# Substitution by substitution: an antibody against a DUF952 protein

The target is a DUF952 domain-containing protein from Streptomyces.

Target sequence: MIFHVVPLDDWLLAPDRPYSPRVLAEDGFIPCTADEQHALAVADTRFRAAVGPVMALMIDEQRLDARVRWEPAPLIYGRVNRSAVAGMLEVRRDAEGRALALALWS

Starting antibody Fv, with heavy (HC) and light (LC) chains each numbered sequentially: VH: EVQLLESGPELVRLGASVKVSCKASGYTFTFVLMYWVKQSHGKSLEWIGYILTYNDRTSYNQKFKGKATLTVDKSSSTAFMHLNSLTSEDSAVYYCARGSNDLVIALIFEYWGQGTSVTVSS VL: DIVMTQAAPSVPVTPGESVSISCRSSKSLYEEDEPDQLYWFLQRPGQSPQLLIYRASDRYSGVPDRFSGSGSGTAFTLRISKVEAEDVGVYYCMQNHEDPFTFGGGTKLDVK

Predicted complex (target, then binder):
């Protein structure tokens, strides 16, 4: 299981297509984390100013069409087929946008 | 069980408007990607567009921009398609269809309504 | 727009026989390291369409093994082995490679 932090509105931009974030076009890969603690850290450092819900996608590498390289964190070299997402966690944030915990979306 | 129940048949005059409804039951209507599809006599199926119930985001086949307007009413778990300025070419069966009812949206066109016949007469 | 062509508008078949239905796209549906976004639907008489195959070869839940999808790029085939009487209807291919989604013209399967 690998994790990718994304604002919910960005995940839903083209909901009938494989997920293709701007970073894929710019950098050639989608950065992920190996665990929830590192995903929470990414949310805390890079998504404090995000408006609306911020999610951690739980991605199953065995369901993923695109190749994954570990350098040393997992990087997805292509679009994410939505069927590879095993679940989502909401990043709970305080009033200042600090990432406090990952919780099941409700 | 997941059900999509469309409104009944419509007989309408040239130049009028019609609103077709698609009521969802058996699940939460929060993250539904609802498609609309036209089936004309003697022609195949045509994608009209979709609406995502979470944020009312729509996407249309360019052919149907200006003809069709897609909306949702979350309180009644109902999607609507409004067709304006009807011509004989709008006579068809119209389907609503949806995919997975979750944030993942892994599959599309999984469930279909029974279809609504619209007949445009002079 | 991608044009989806099903060259045969109708195919007669006897129960127990096998049949193949062809679908061609005007543009390649190929993406590197991804399945082709090609769907197959069955519309039985008087009914709405139902999903059979997605991603060119993946059977939808509950679809019998006798249905199989194959092909890539511009040429796709739905194979039905040991056709049964309830397989009667019109079969449509559809691409979800790019907007707008487009359907083939349909192939009617006449089961005796």
């Amino acid at each position: 299981m690998i994790f990718h932090v994304v604002p919910l509105d960005d995940w839903l931009l083209a909901p009938d297509r494989p997920y293709s974030p701007r970073v894929l076009a710019e950098d050639g890969f989608i950065p992920c984390t190996a665990d929830e603690q590192h995903a929470l850290a990414v949310a805390d450092t890079r998504f404090r100013a995000a408006v609306g819900p911020v999610m951690a996608l739980m991605i199953d590498e065995q369901r993923l069409d695109a190749r994954v390289r570990w350098e040393p964190a997992p990087l997805i070299y292509g679009r994410v087929n939505r069927s590879a997402v095993a679940g989502m966690l909401e990043v709970r944030r305080d009033a200042e946008g600090r990432a406090l915990a990952l919780a099941l979306w409700s | 069980e997941v059900q999509l129940l469309e409104s009944g048949p419509e007989l309408v005059r040239l130049g009028a408007s019609v609103k077709v409804s698609c009521k969802a039951s058996g699940y939460t209507f929060t993250f539904v990607l609802m498609y609309w599809v036209k089936q004309s006599h003697g022609k195949s199926l045509e994608w009209i567009g979709y609406i995502l119930t979470y944020n009312d985001r729509t996407s249309y086949n360019q052919k149907f921009k200006g003809k069709a307007t897609l909306t949702v009413d979350k309180s009644s778990s109902t999607a609507f398609m409004h067709l304006n300025s009807l011509t004989s070419e709008d006579s068809a069966v119209y389907y609503c269809a949806r995919g997975s009812n979750d944030l993942v949206i892994a599959l599309i066109f999984e469930y279909w309504g029974q279809g609504t016949s619209v007949t445009v007469s002079s | 727009d991608i044009v989806m062509t099903q060259a045969a508008p109708s195919v007669p078949v006897t129960p127990g026989e096998s049949v193949s239905i062809s679908c061609r796209s005007s543009k390649s549906l190929y993406e590197e390291d991804e399945p082709d976004q090609l769907y197959w639907f069955l519309q039985r008489p008087g009914q709405s369409p139902q999903l059979l195959i997605y991603r060119a070869s993946d059977r939808y839940s509950g679809v019998p093994d006798r249905f199989s999808g194959s092909g890539s790029g511009t040429a796709f085939t739905l194979r039905i082995s040991k056709v049964e009487a309830e397989d009667v209807g019109v079969y449509y291919c559809m691409q979800n490679h790019e907007d707008p989604f487009t359907f083939g013209g349909g192939t009617k399967l006449d089961v005796k």

Nothing here is measured; every structure and outcome is a prediction.

## 1. LC Q37R

True or false: LC Q37R is predicted to outperform the starting design.

Result: False, it falls far behind. LC Gln37, in CDR-L1, has no consistent target contact, and the arginine variant cannot be placed reliably, so contacts leave the drop unexplained. The starting design remains the current lead.

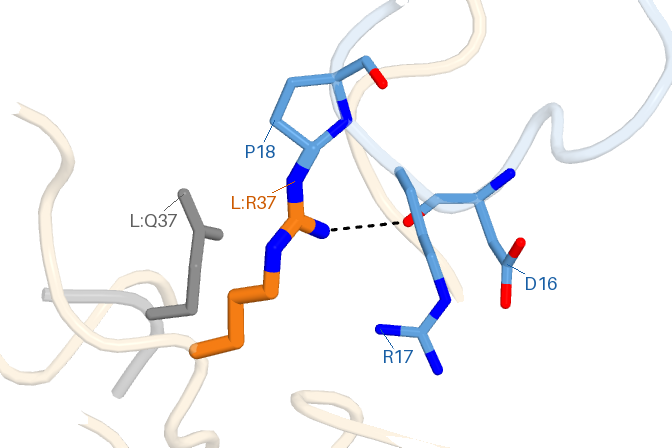
LC Q37R, with the old side chain gray, the new one orange, and target Asp16, Arg17 and Pro18 blue. These views use one predicted model apiece and draw its polar contacts as dashes; the discussion ignores those that don't recur across predictions.

## 2. HC F31A + I108V, LC E31W + E34Q

Does this combination gain or lose affinity?

Result: Predicted affinity drops steeply. In the current lead, HC Phe31 rests against target Trp105 and HC Ile108 against Asp16. LC Glu31 grazes target Arg79, while LC Glu34 forms a salt bridge with it. The variant has no dependable binding mode, perhaps because it gives up both aromatic packing and charge pairing.

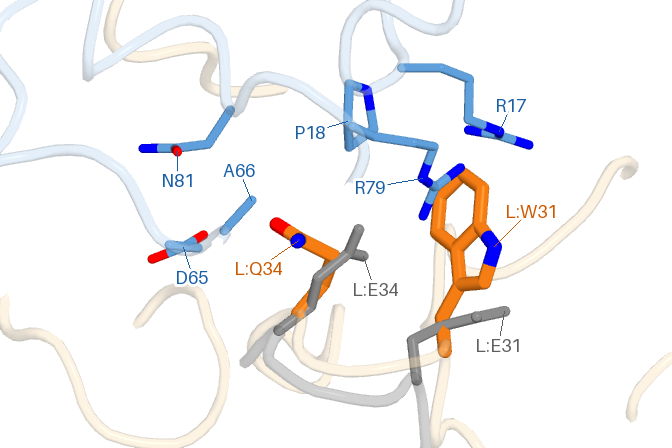
LC E34Q + E31W, overlaid on the earlier pose, with target Asp65 and Arg79.

## 3. HC Y50F + L52F + Y54W + A106R

Would these substitutions impair recognition?

Result: Yes, modelled recognition is impaired, and the antibody shifts. HC Phe50 lacks tyrosine's contact with target Pro15, although HC Phe52 keeps leucine's with Leu12. HC position 54 leaves target Leu8 and Leu12 for Pro53, and HC position 106 trades Ser83 for Leu12, Pro15 and Asp16.

HC Asn55 gains a hydrogen bond to target Asp9, but HC Leu33 and Ile105 lose Pro15, and LC Asp33 approaches the like-charged Asp65. Added bulk may drive the rearrangement.

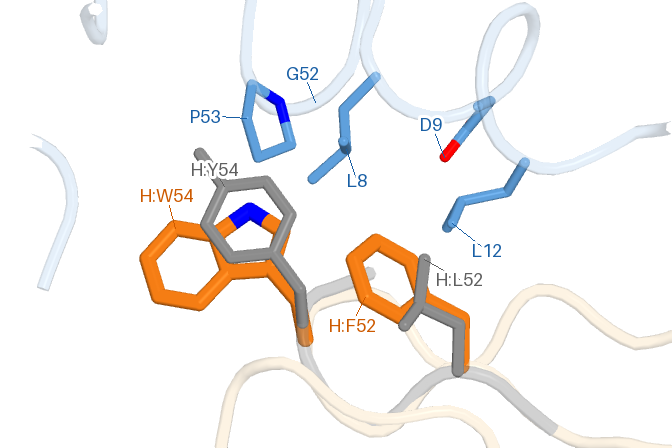
HC Y54W + L52F with target Leu8, Leu12 and Pro53, the old binder overlaid on the new pose.

## 4. HC L52Y

Is the antibody a worse binder after HC L52Y?

Result: Yes, it is predicted to bind far worse. HC Leu52, in CDR-H2, meets Leu12 on a target helix, and with tyrosine no convincing complex emerges. A larger ring with a polar tip may fit this hydrophobic contact poorly.

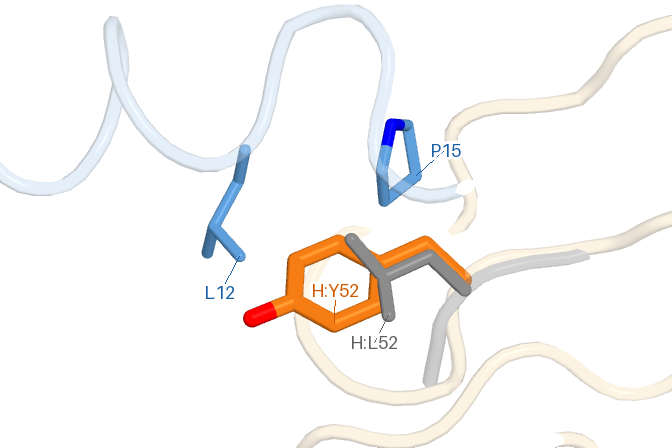
HC L52Y, overlaid on the earlier pose, with target Leu12 and Pro15.

## 5. HC A106P, LC D33N + E34A + F101L

Any binding penalty from this set?

Result: Yes, a large predicted penalty. Beforehand, HC Ala106 touches target Ser83, LC Asp33 skims Asp65 and Ala66, LC Glu34 pairs with Arg79, and LC Phe101 lies against Asp16. Afterwards, placement is uncertain. Proline could distort CDR-H3 and alanine cannot keep the salt bridge, but neither effect is isolated.

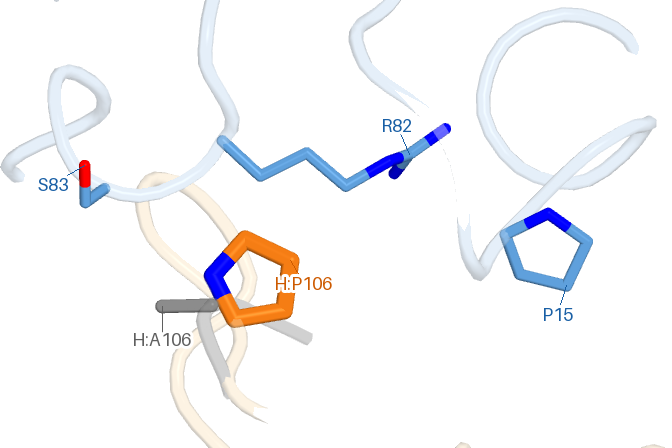
HC A106P, overlaid on the earlier pose, with target Pro15, Arg82 and Ser83.

## 6. HC A106V

Does HC A106V compromise recognition?

Result: Yes, predicted recognition is severely compromised. HC Ala106 sits against Ser83 in a target helix, and the valine variant finds no clear docking position. There may be too little room for a branched side chain.

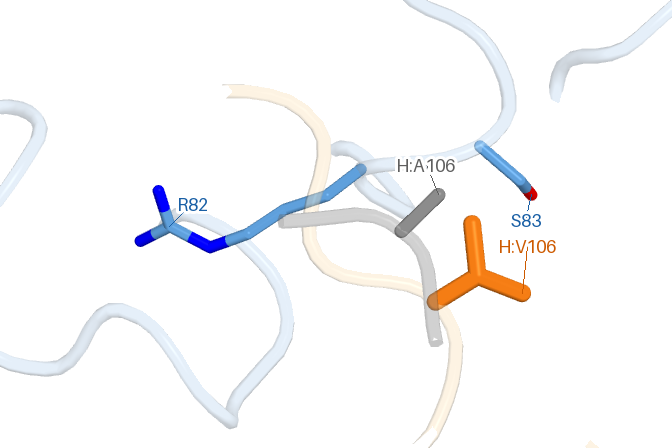
HC A106V with target Arg82 and Ser83.

## 7. HC Y35G + Y54H + L103M + A106M

True or false: this variant is expected to beat the current lead.

Result: False, it trails by a wide margin. HC Tyr35 only brushes target Asp16, but HC Tyr54 covers Leu8 and Leu12, and HC Ala106 meets Ser83. HC Leu103 nestles among target Leu8, Met88 and Trp105, its backbone hydrogen-bonded to Trp11. Reshaping so much packing may spoil the fit, though the variant yields no trustworthy structure to check.

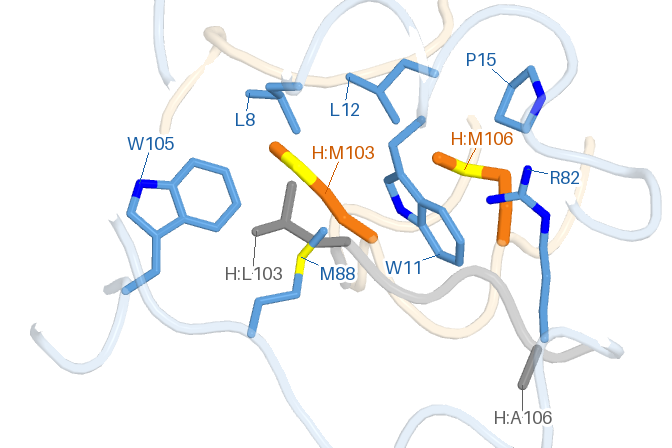
HC L103M + A106M with target Leu8, Trp11, Met88 and Trp105.

## 8. LC N96K

Does LC N96K gain or lose affinity?

Result: It loses predicted affinity. LC Asn96, in CDR-L3, hydrogen-bonds to target Arg17 and the backbone of Asp16. Lysine's contacts are unresolved, but it plausibly disrupts those bonds while bringing positive charge near Arg17.

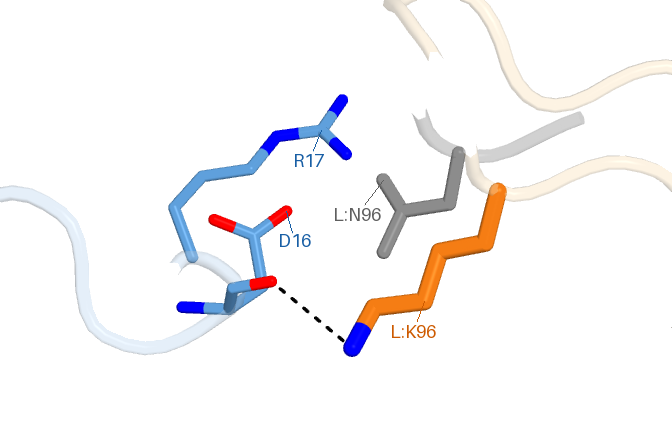
LC N96K with target Asp16 and Arg17.

## 9. HC F31Q + R57I + L103I, LC D99E

Would this combination impair recognition?

Result: Yes, computed recognition suffers greatly. Originally, HC Phe31 and Leu103 both touch target Trp105, HC Arg57 leans on Leu13, and LC Asp99 forms a salt bridge with Arg17 near Asp16. The variant cannot be positioned with confidence. Disturbed packing around target Trp105 is one possible cause.

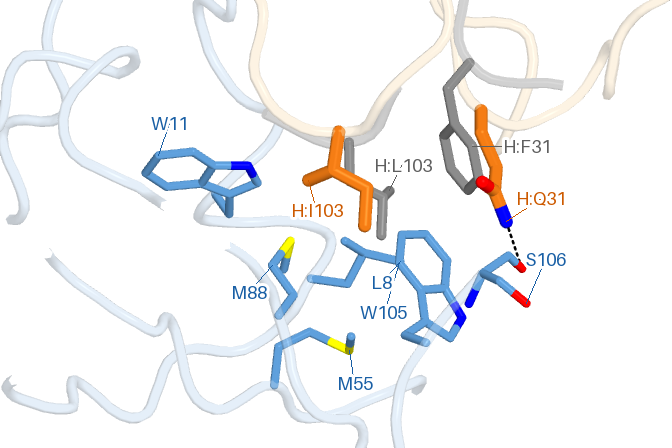
HC L103I + F31Q with target Leu8, Met88 and Trp105.

## 10. HC Y54R

Does HC Y54R make a worse binder?

Result: Yes, a much worse one in the prediction. The HC Tyr54 ring lies across target Leu8 and Leu12, whereas the arginine variant has no settled arrangement. A flexible, charged side chain probably suits these leucines poorly.

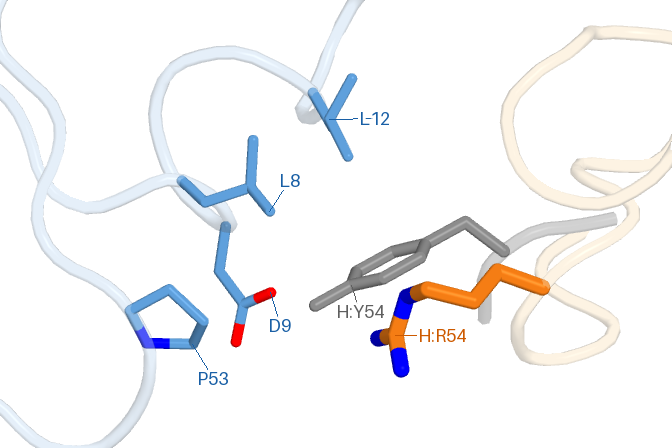
HC Y54R, overlaid on the earlier pose, with target Leu8, Asp9 and Leu12.

## 11. LC F101Y

Any binding penalty from LC F101Y?

Result: None; it brings a large predicted bonus. LC Phe101 simply rests against Asp16 in a target loop. Tyrosine keeps that contact and adds a hydrogen bond, its hydroxyl being a natural partner for aspartate. HC Tyr50 also gains a hydrogen bond to target Asp16, and the HC Val104 backbone gains one to Arg82. This variant becomes the current lead.

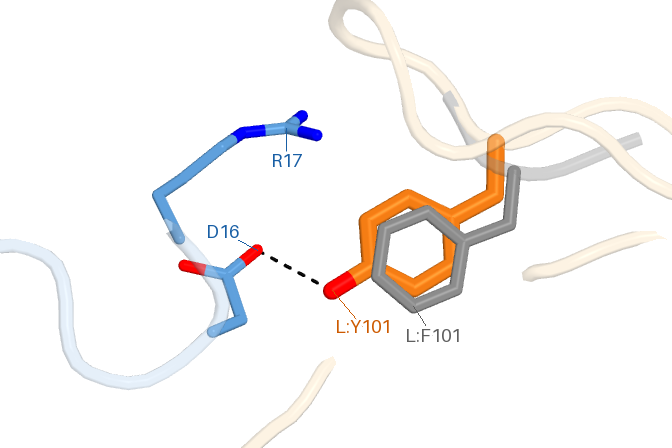
LC F101Y with target Asp16 and Arg17.

## 12. HC Y54K + L103V, LC R55K + N96L

Do these substitutions compromise recognition?

Result: Yes, predicted recognition deteriorates sharply. HC Tyr54 loses its ring, and HC Leu103, which reaches target Met88 and Trp105, is shortened. LC Arg55, salt-bridged to target Asp65, changes shape, while LC Asn96, bonded to the Asp16 backbone, turns nonpolar. With no credible complex, the causes cannot be separated.

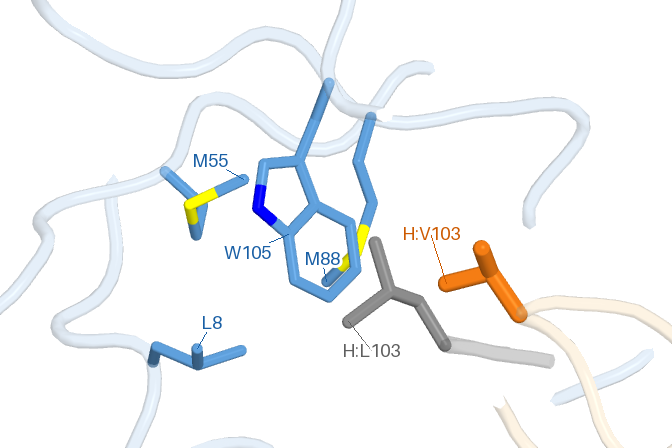
HC L103V with target Leu8, Met55, Met88 and Trp105.

## 13. HC V104T

True or false: HC V104T is predicted to outperform the current lead.

Result: False, it underperforms. HC Val104 touches target Arg82 and Val85, and its backbone hydrogen-bonds to Arg82. Threonine retains only Val85, and LC Asn96 loses its bond to the target Asp16 backbone. Since valine and threonine are similar in size, polarity is the likelier problem.

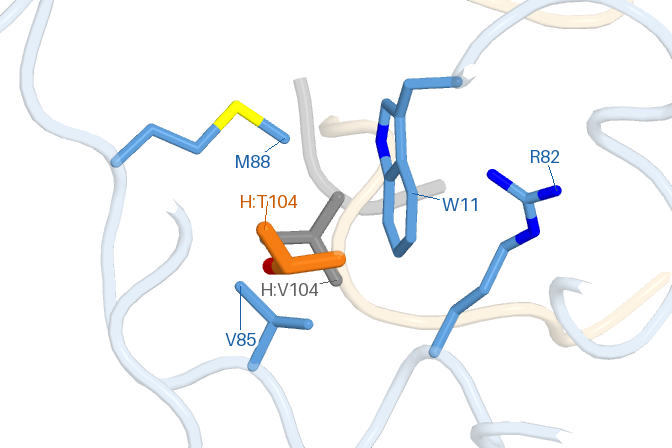
HC V104T with target Arg82 and Val85.

## 14. HC T28S + I105G, LC E31Y + Q37R

Does this variant gain or lose affinity?

Result: It gains predicted affinity, and all four substitutions carry forward. LC Tyr31 lies against target Arg79, which glutamate only grazed. LC Arg37 firms up a marginal contact with target Pro18 and hydrogen-bonds to the Asp16 backbone, despite the nearby positive Arg17.

HC position 28 stays unengaged, and HC Gly105 largely gives up isoleucine's contact with target Pro15, which HC Leu52 now reaches. HC Val104 loses target Arg82, and LC Asn96 its bond to Asp16. LC Q37R fares badly alone in the starting design, so either its surroundings change its effect or the other substitutions outweigh it.

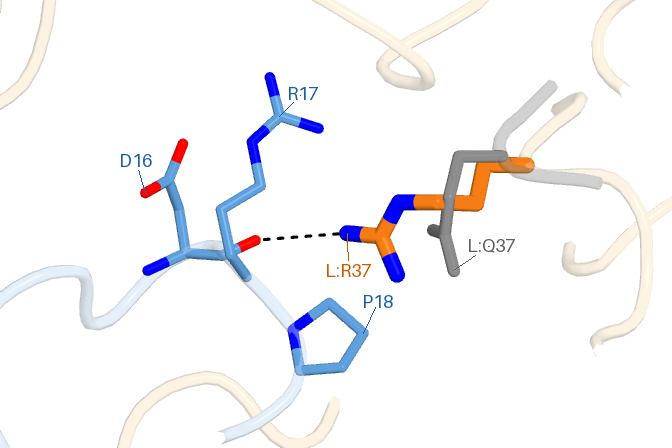
LC Q37R with target Asp16, Arg17 and Pro18.

## 15. HC D102V

Would HC D102V impair recognition?

Result: No, modelled recognition improves. HC Asp102, in CDR-H3, has no lasting target contact. Valine settles against target Pro15, and its backbone hydrogen-bonds to Arg82. A nonpolar side chain likely suits the proline ring better than a charged one. This variant is now the current lead.

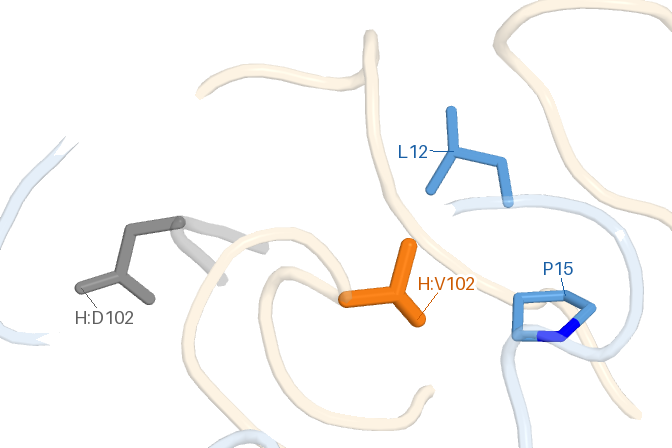
HC D102V with target Leu12 and Pro15, the old binder overlaid on the new pose.

## 16. LC Y101F

Is the antibody a worse binder after LC Y101F?

Result: Yes, predicted binding is far worse. LC Phe101 touches target Asp16 but cannot make tyrosine's hydrogen bond, and HC Leu52 loses target Pro15. Together with variant 11, this points to the hydroxyl mattering in both backgrounds.

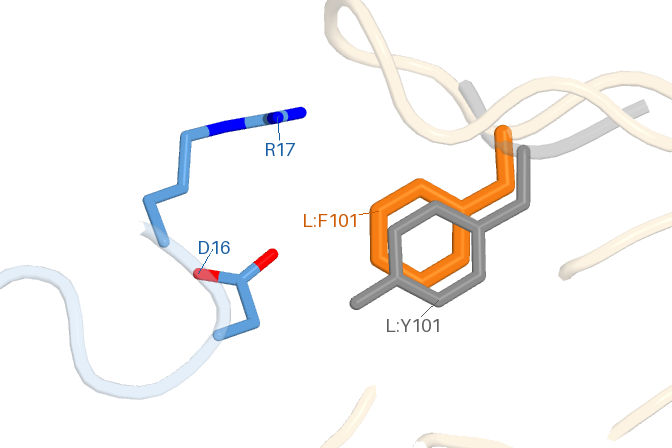
LC Y101F with target Asp16 and Arg17.

## What this target wants from a binder

The best design is variant 15, predicted to be far better than the start. It carries HC T28S + D102V + I105G and LC E31Y + Q37R + F101Y.

Final sequence: VH: EVQLLESGPELVRLGASVKVSCKASGYSFTFVLMYWVKQSHGKSLEWIGYILTYNDRTSYNQKFKGKATLTVDKSSSTAFMHLNSLTSEDSAVYYCARGSNVLVGALIFEYWGQGTSVTVSS VL: DIVMTQAAPSVPVTPGESVSISCRSSKSLYYEDEPDRLYWFLQRPGQSPQLLIYRASDRYSGVPDRFSGSGSGTAFTLRISKVEAEDVGVYYCMQNHEDPYTFGGGTKLDVK

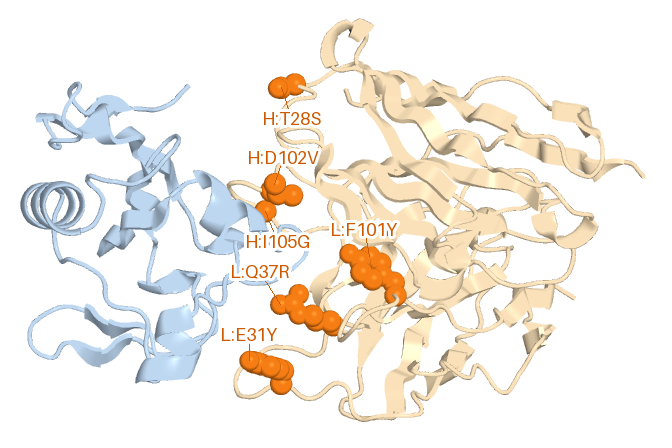
The final complex, with the target pale blue, the binder pale orange and the substituted side chains as orange spheres.

Most clearly, the predictions favor tyrosine at LC 101, hydrogen-bonding to target Asp16 alongside HC Tyr50. They also favor hydrophobic contacts: HC Val102 and Leu52 on target Pro15, HC Tyr54 on Leu8 and Leu12, and HC Val104 on Val85. A small alanine suits HC 106, and asparagine suits LC 96 beside target Arg17.

Other preferences rest on combined substitutions and are less certain. These include HC Phe31 and Leu103 against target Trp105, LC Tyr31 against Arg79, and salt bridges from LC Glu34, Arg55 and Asp99 to target Arg79, Asp65 and Arg17, respectively.

The predictions argue against tyrosine at HC 52, positive charge at HC 54 or LC 96, threonine at HC 104, extra bulk at HC 106, and removing the LC 101 hydroxyl. They support arginine at LC 37 only with the accompanying substitutions.